Editing a nanobody against anaphase-promoting complex subunit 6

The target was anaphase-promoting complex subunit 6 from Viridiplantae: MTLEKLRSVVRDCLGKHLYSSGIFFADKLVTMSDSAPADVFLLSQAYYLGKHYRRALHLLRQEHLLAADARFRYLAAKCLEEVKEWDECLALLGDGEFDEDGNADVIEMDSAEGEMLDMPGDGREINIAAAICLLRGRAYEALENRTRAALWYKASLKADPYCYEVCT

The starting nanobody, numbered sequentially along its chain, was: EVQLAESGGGLVEPGGSLRLSCAASGRTISGYSMGWGRQAPGKQRELVATIYINGYTYYVDSVKGRFTISRDNAKNTVYLQMNSLKPEDTAVYYCNARSIEGFRLLPESWGQGTQVTVSS

All structures and binding outcomes here are computed predictions, and none was measured in an experiment.

The first mutant, S99T+E108P, was predicted to bind more tightly than the starting design and became the template. In the binder's CDR3, position 99 only grazed target A67 with either side chain, and position 108 made no lasting contact. Binder Y52 gained a hydrogen bond to target D69. Both edits may have stiffened the loop, but the contacts offered little explanation.

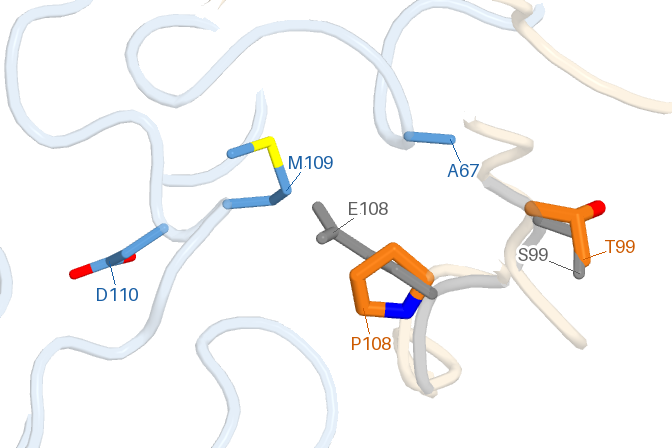
S99T+E108P near target A67, M109 and D110, with old side chains gray, new ones orange and target residues blue. Here and below, any dashes link polar atoms that lie close in one sampled model; the text counts only contacts that most of the models share.

S33R+R98I was predicted to bind more weakly than the template. In CDR1, serine had rested against target A68, whereas arginine hydrogen-bonded to the A67 backbone and formed a salt bridge with E113. In CDR3, I98 kept the contact with target M109, lost A67 and removed a positive charge near R73. These apparent electrostatic gains came with losses elsewhere: binder Y52's bond to target D69 and binder F103's packing against L92.

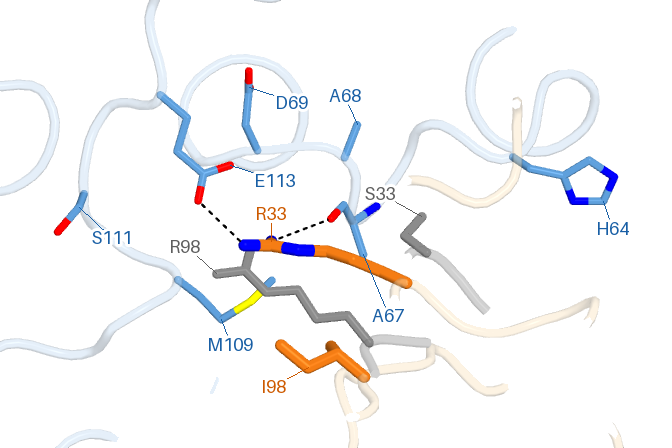
S33R+R98I with target A67, A68, M109 and E113.

With R104M+P108F, both in CDR3, predicted binding was far weaker. Binder R104 had lain against target A91 and P108 had made no stable contact. The mutant could not be placed reliably on the target, leaving no new contacts to interpret.

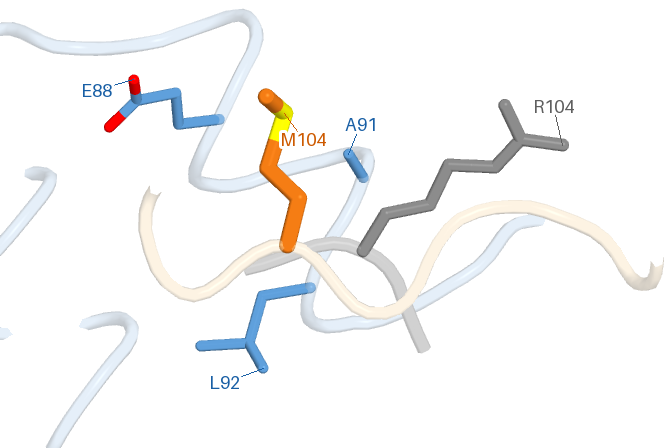
R104M beside target E88, A91 and L92.

G102Y+F103V was also predicted to bind much more weakly. Binder F103, in CDR3, had sat among target L57, R61, L66, L80, E88 and L92, with a main-chain hydrogen bond to L92. Valine reached only E88, probably being too short for this largely hydrophobic pocket. Tyrosine at 102 found no steady partner where glycine had brushed target R61, so either edit could have been responsible.

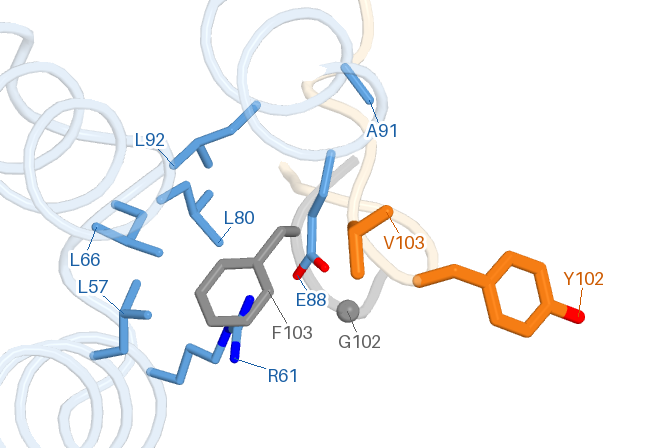
G102Y+F103V with target L57, R61, L66, L80, E88 and L92.

S33I was predicted to bind more tightly and was carried into the template. Isoleucine extended the serine's contact with target A68 to A67, and binder I100 also settled against A67. A modest hydrophobic side chain plausibly suited these two loop alanines. Binder R98 moved away from A67 and from the like charge of target R73, which may have helped, although binder Y52 lost its bond to D69.

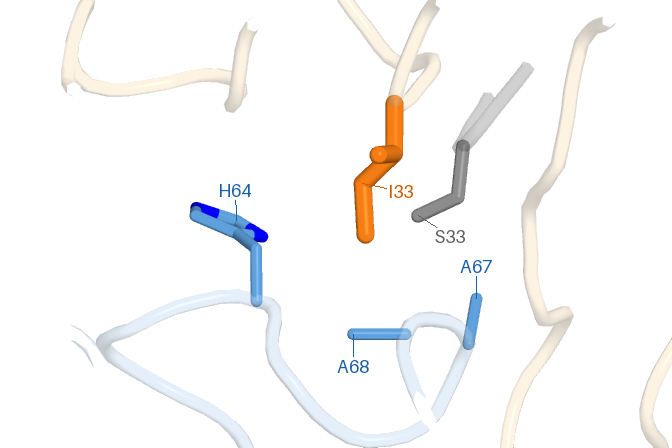
S33I beside target H64, A67 and A68.

R98N+R104F was predicted to bind far more weakly. Binder R98 had been hydrogen-bonding to the backbone of target A68, and the shorter asparagine held no contact. Position 104 exchanged a glancing touch on target A91 for packing against R71, but the nanobody now sat differently, so this contact said little about the original site.

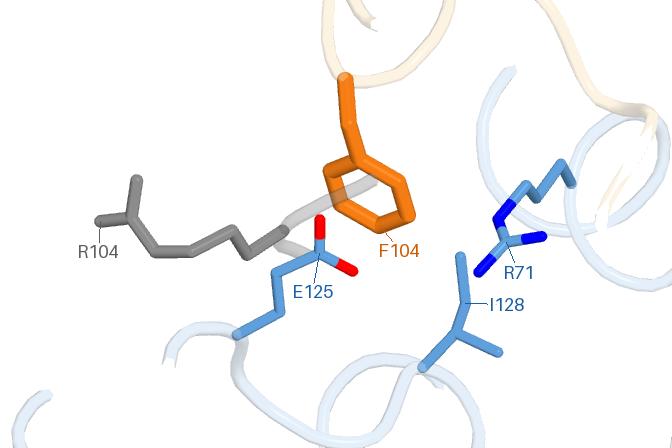
R104F near target R71, E125 and I128, with the old binder overlaid on the new pose.

For Y58R+F103K, the prediction was weaker binding. In CDR2, Y58 had lain against target E113 and M116, while arginine hydrogen-bonded to the E115 backbone. K103 formed a salt bridge with target E88 but gave up the rest of the pocket and the main-chain bond to L92. The ion pair was probably a poor exchange for hydrophobic burial, though the edits were not separated.

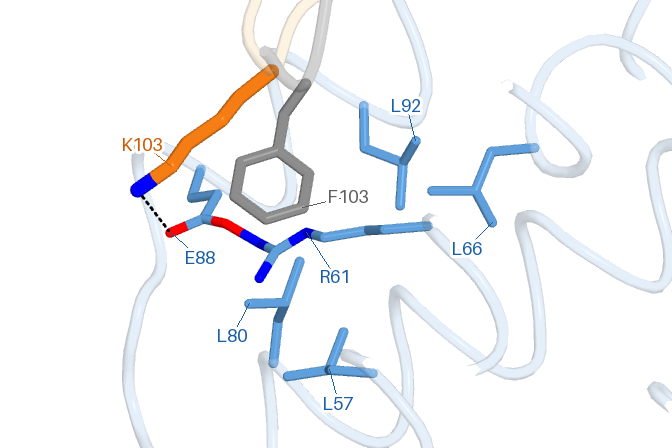
F103K with target L57, R61, L66, L80, E88 and L92.

Y52R was likewise predicted to bind more weakly. This CDR2 tyrosine had contacted target P37, L65 and A68 and hydrogen-bonded to E113. Arginine instead bonded to the backbone of target E108 and E113 in a different binding pose, suggesting that the ring's fit against the nonpolar patch had helped position the nanobody.

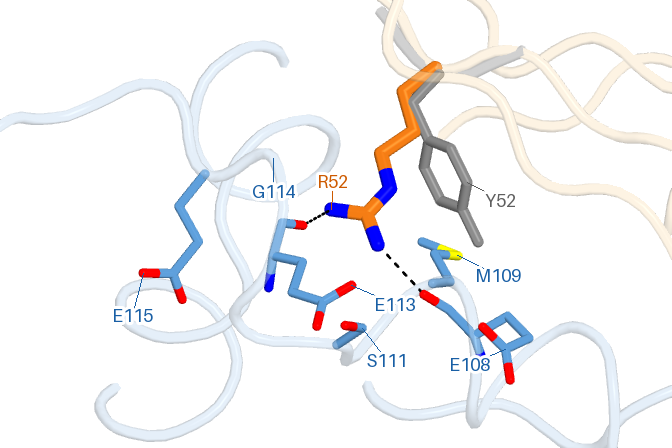
Y52R near target E108 and E113, with the old binder overlaid on the new pose.

G102P was predicted to bind much more weakly. Proline lost only the glycine's faint contact with target R61, but the pose shifted, and neighboring binder F103 lost target L80, E88 and its main-chain bond to L92. The loop probably needed glycine's backbone freedom, or its lack of bulk, to seat F103.

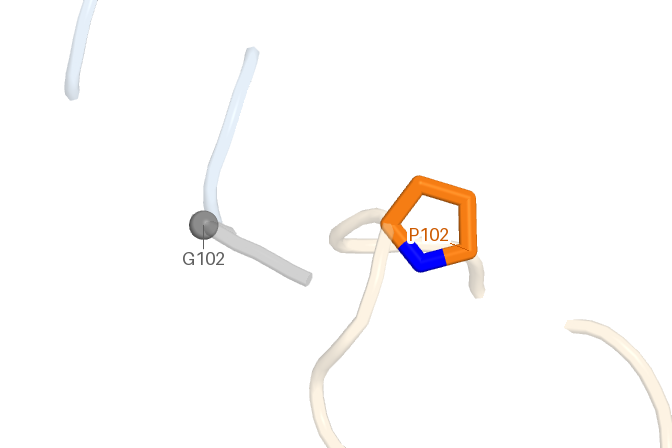
G102P, with the old binder overlaid on the new pose and no target residue near enough to draw.

Weaker binding was predicted for Y58K+T99S. Lysine traded the tyrosine's contacts with target E113 and M116 for packing against target E108 and a hydrogen bond to S111, while serine lost the threonine's light touch on A67. The nanobody adopted another pose, and the cost could not be assigned to either edit.

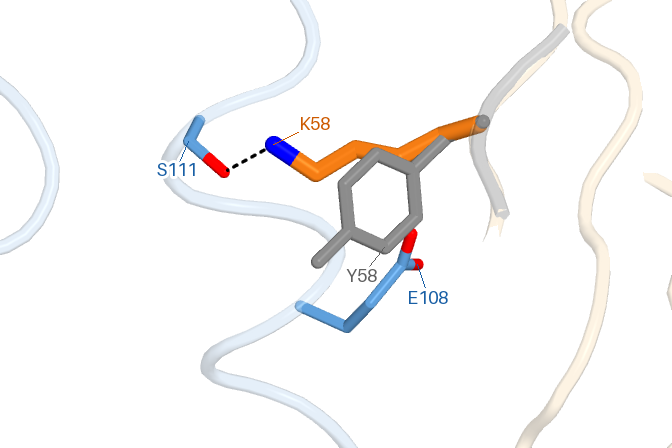
Y58K near target E108 and S111, with the old binder overlaid on the new pose.

I33Y was predicted to bind far more weakly. Tyrosine kept target A68 but lost A67, while binder I100 also left A67 and binder F103 stopped packing against L92. Since isoleucine had improved on serine, the likely problem was a ring too bulky for the space beside the alanines.

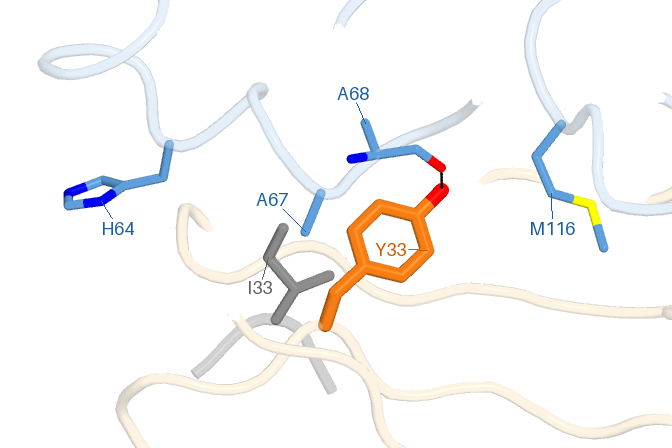
I33Y with target H64, A67, A68 and M116.

G102V, too, was predicted to bind much more weakly. Valine made no steady contact in place of the glycine's brush with target R61. As with proline, the pose shifted and binder F103 lost target L80, E88 and the bond to L92. New contacts elsewhere, including binder N54 with the target S35 backbone, did not compensate, which strengthened the case that this turn required glycine.

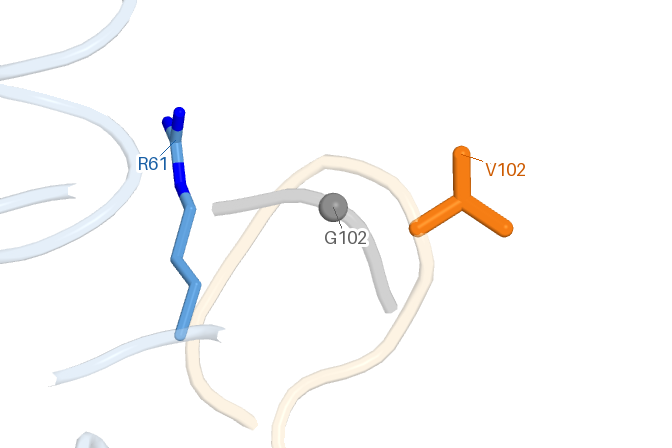
G102V beside target R61.

Y58T+L105F was predicted to bind more tightly and became the template. Threonine gave up the tyrosine's packing and only skimmed target M116 and L117. In CDR3, leucine had contacted target A67 and R73, whereas phenylalanine spread across R73, L92, G94 and M109, with a main-chain hydrogen bond to A91. Binder I100 lost A67, and binder F103 lost its packing against L92. The broader aromatic contact was a plausible source of the gain, but neither edit was tried alone.

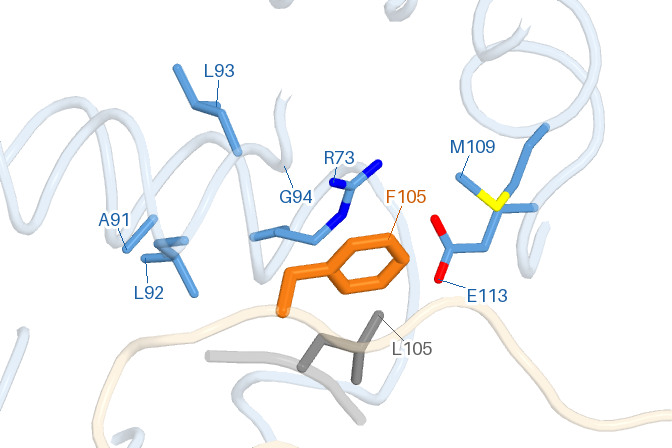
L105F with target R73, A91, L92, G94 and M109.

F103M was predicted to bind about as tightly as the template, which kept its phenylalanine. Methionine retained target L57, R61, L66 and the main-chain bond to L92, though not L80 or E88. A long hydrophobic side chain thus seemed sufficient here, even without a ring.

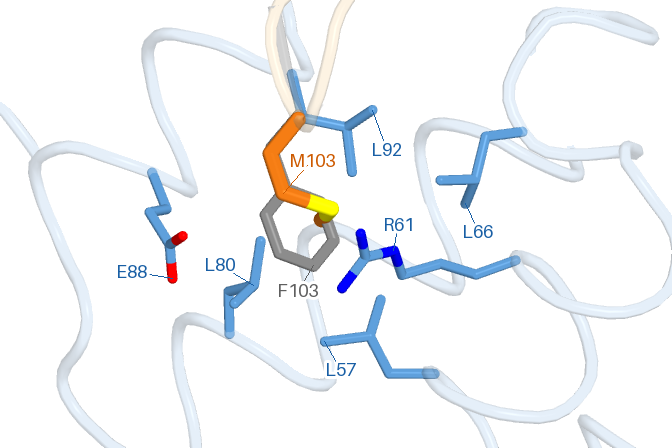
F103M with target L57, R61, L66, L80, E88 and L92.

The double reversion I33S+F105L was predicted to bind more weakly. Serine still touched target A68, and leucine kept R73 and the bond to A91, but lost L92, G94 and M109. Binder R98 gave up its bond to the A68 backbone and gained a salt bridge with target E113, while again approaching R73. The result fitted a benefit from the larger hydrophobic residues without showing each one's share.

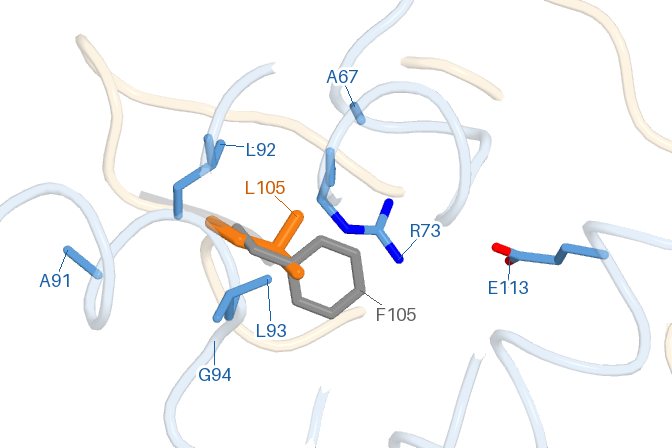
F105L with target R73, A91, L92 and G94.

The best design overall was the Y58T+L105F mutant, carrying S33I+Y58T+S99T+L105F+E108P relative to the start. It had a confidently modelled interface and was predicted to bind far more tightly than the starting nanobody.

Its sequence was: EVQLAESGGGLVEPGGSLRLSCAASGRTISGYIMGWGRQAPGKQRELVATIYINGYTTYVDSVKGRFTISRDNAKNTVYLQMNSLKPEDTAVYYCNARTIEGFRFLPPSWGQGTQVTVSS

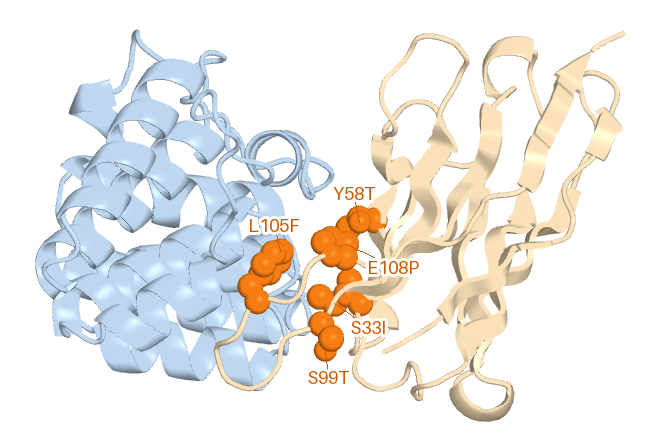
The final complex, with the target pale blue, the binder pale orange and side chains differing from the start as orange spheres.

The predictions favored a mainly hydrophobic interface centered on CDR3. Binder position 103 suited phenylalanine or methionine in the pocket around target L57, R61 and L66, with glycine preceding it. The best design added phenylalanine at 105 against target R73, L92, G94 and M109, and both 103 and 105 made main-chain hydrogen bonds to the target helix at L92 and A91. Around the target's H64–A68 loop, the preferred binder residues were a medium-sized aliphatic at 33 and tyrosine at 52, with R98 bonding to the A68 backbone. Binder I53, Y56 and I100 also made contacts but were never varied, and a small residue at 58 was tolerated alongside F105.

The predictions disfavored replacing G102, putting a bulky ring at 33 or putting arginine at 52. Mutants with a short or charged residue at 103, or lacking R98 or R104, also fared worse, though always with a second edit present. Every mutant that introduced arginine or lysine was predicted to bind more weakly, even when it made a new salt bridge or hydrogen bond.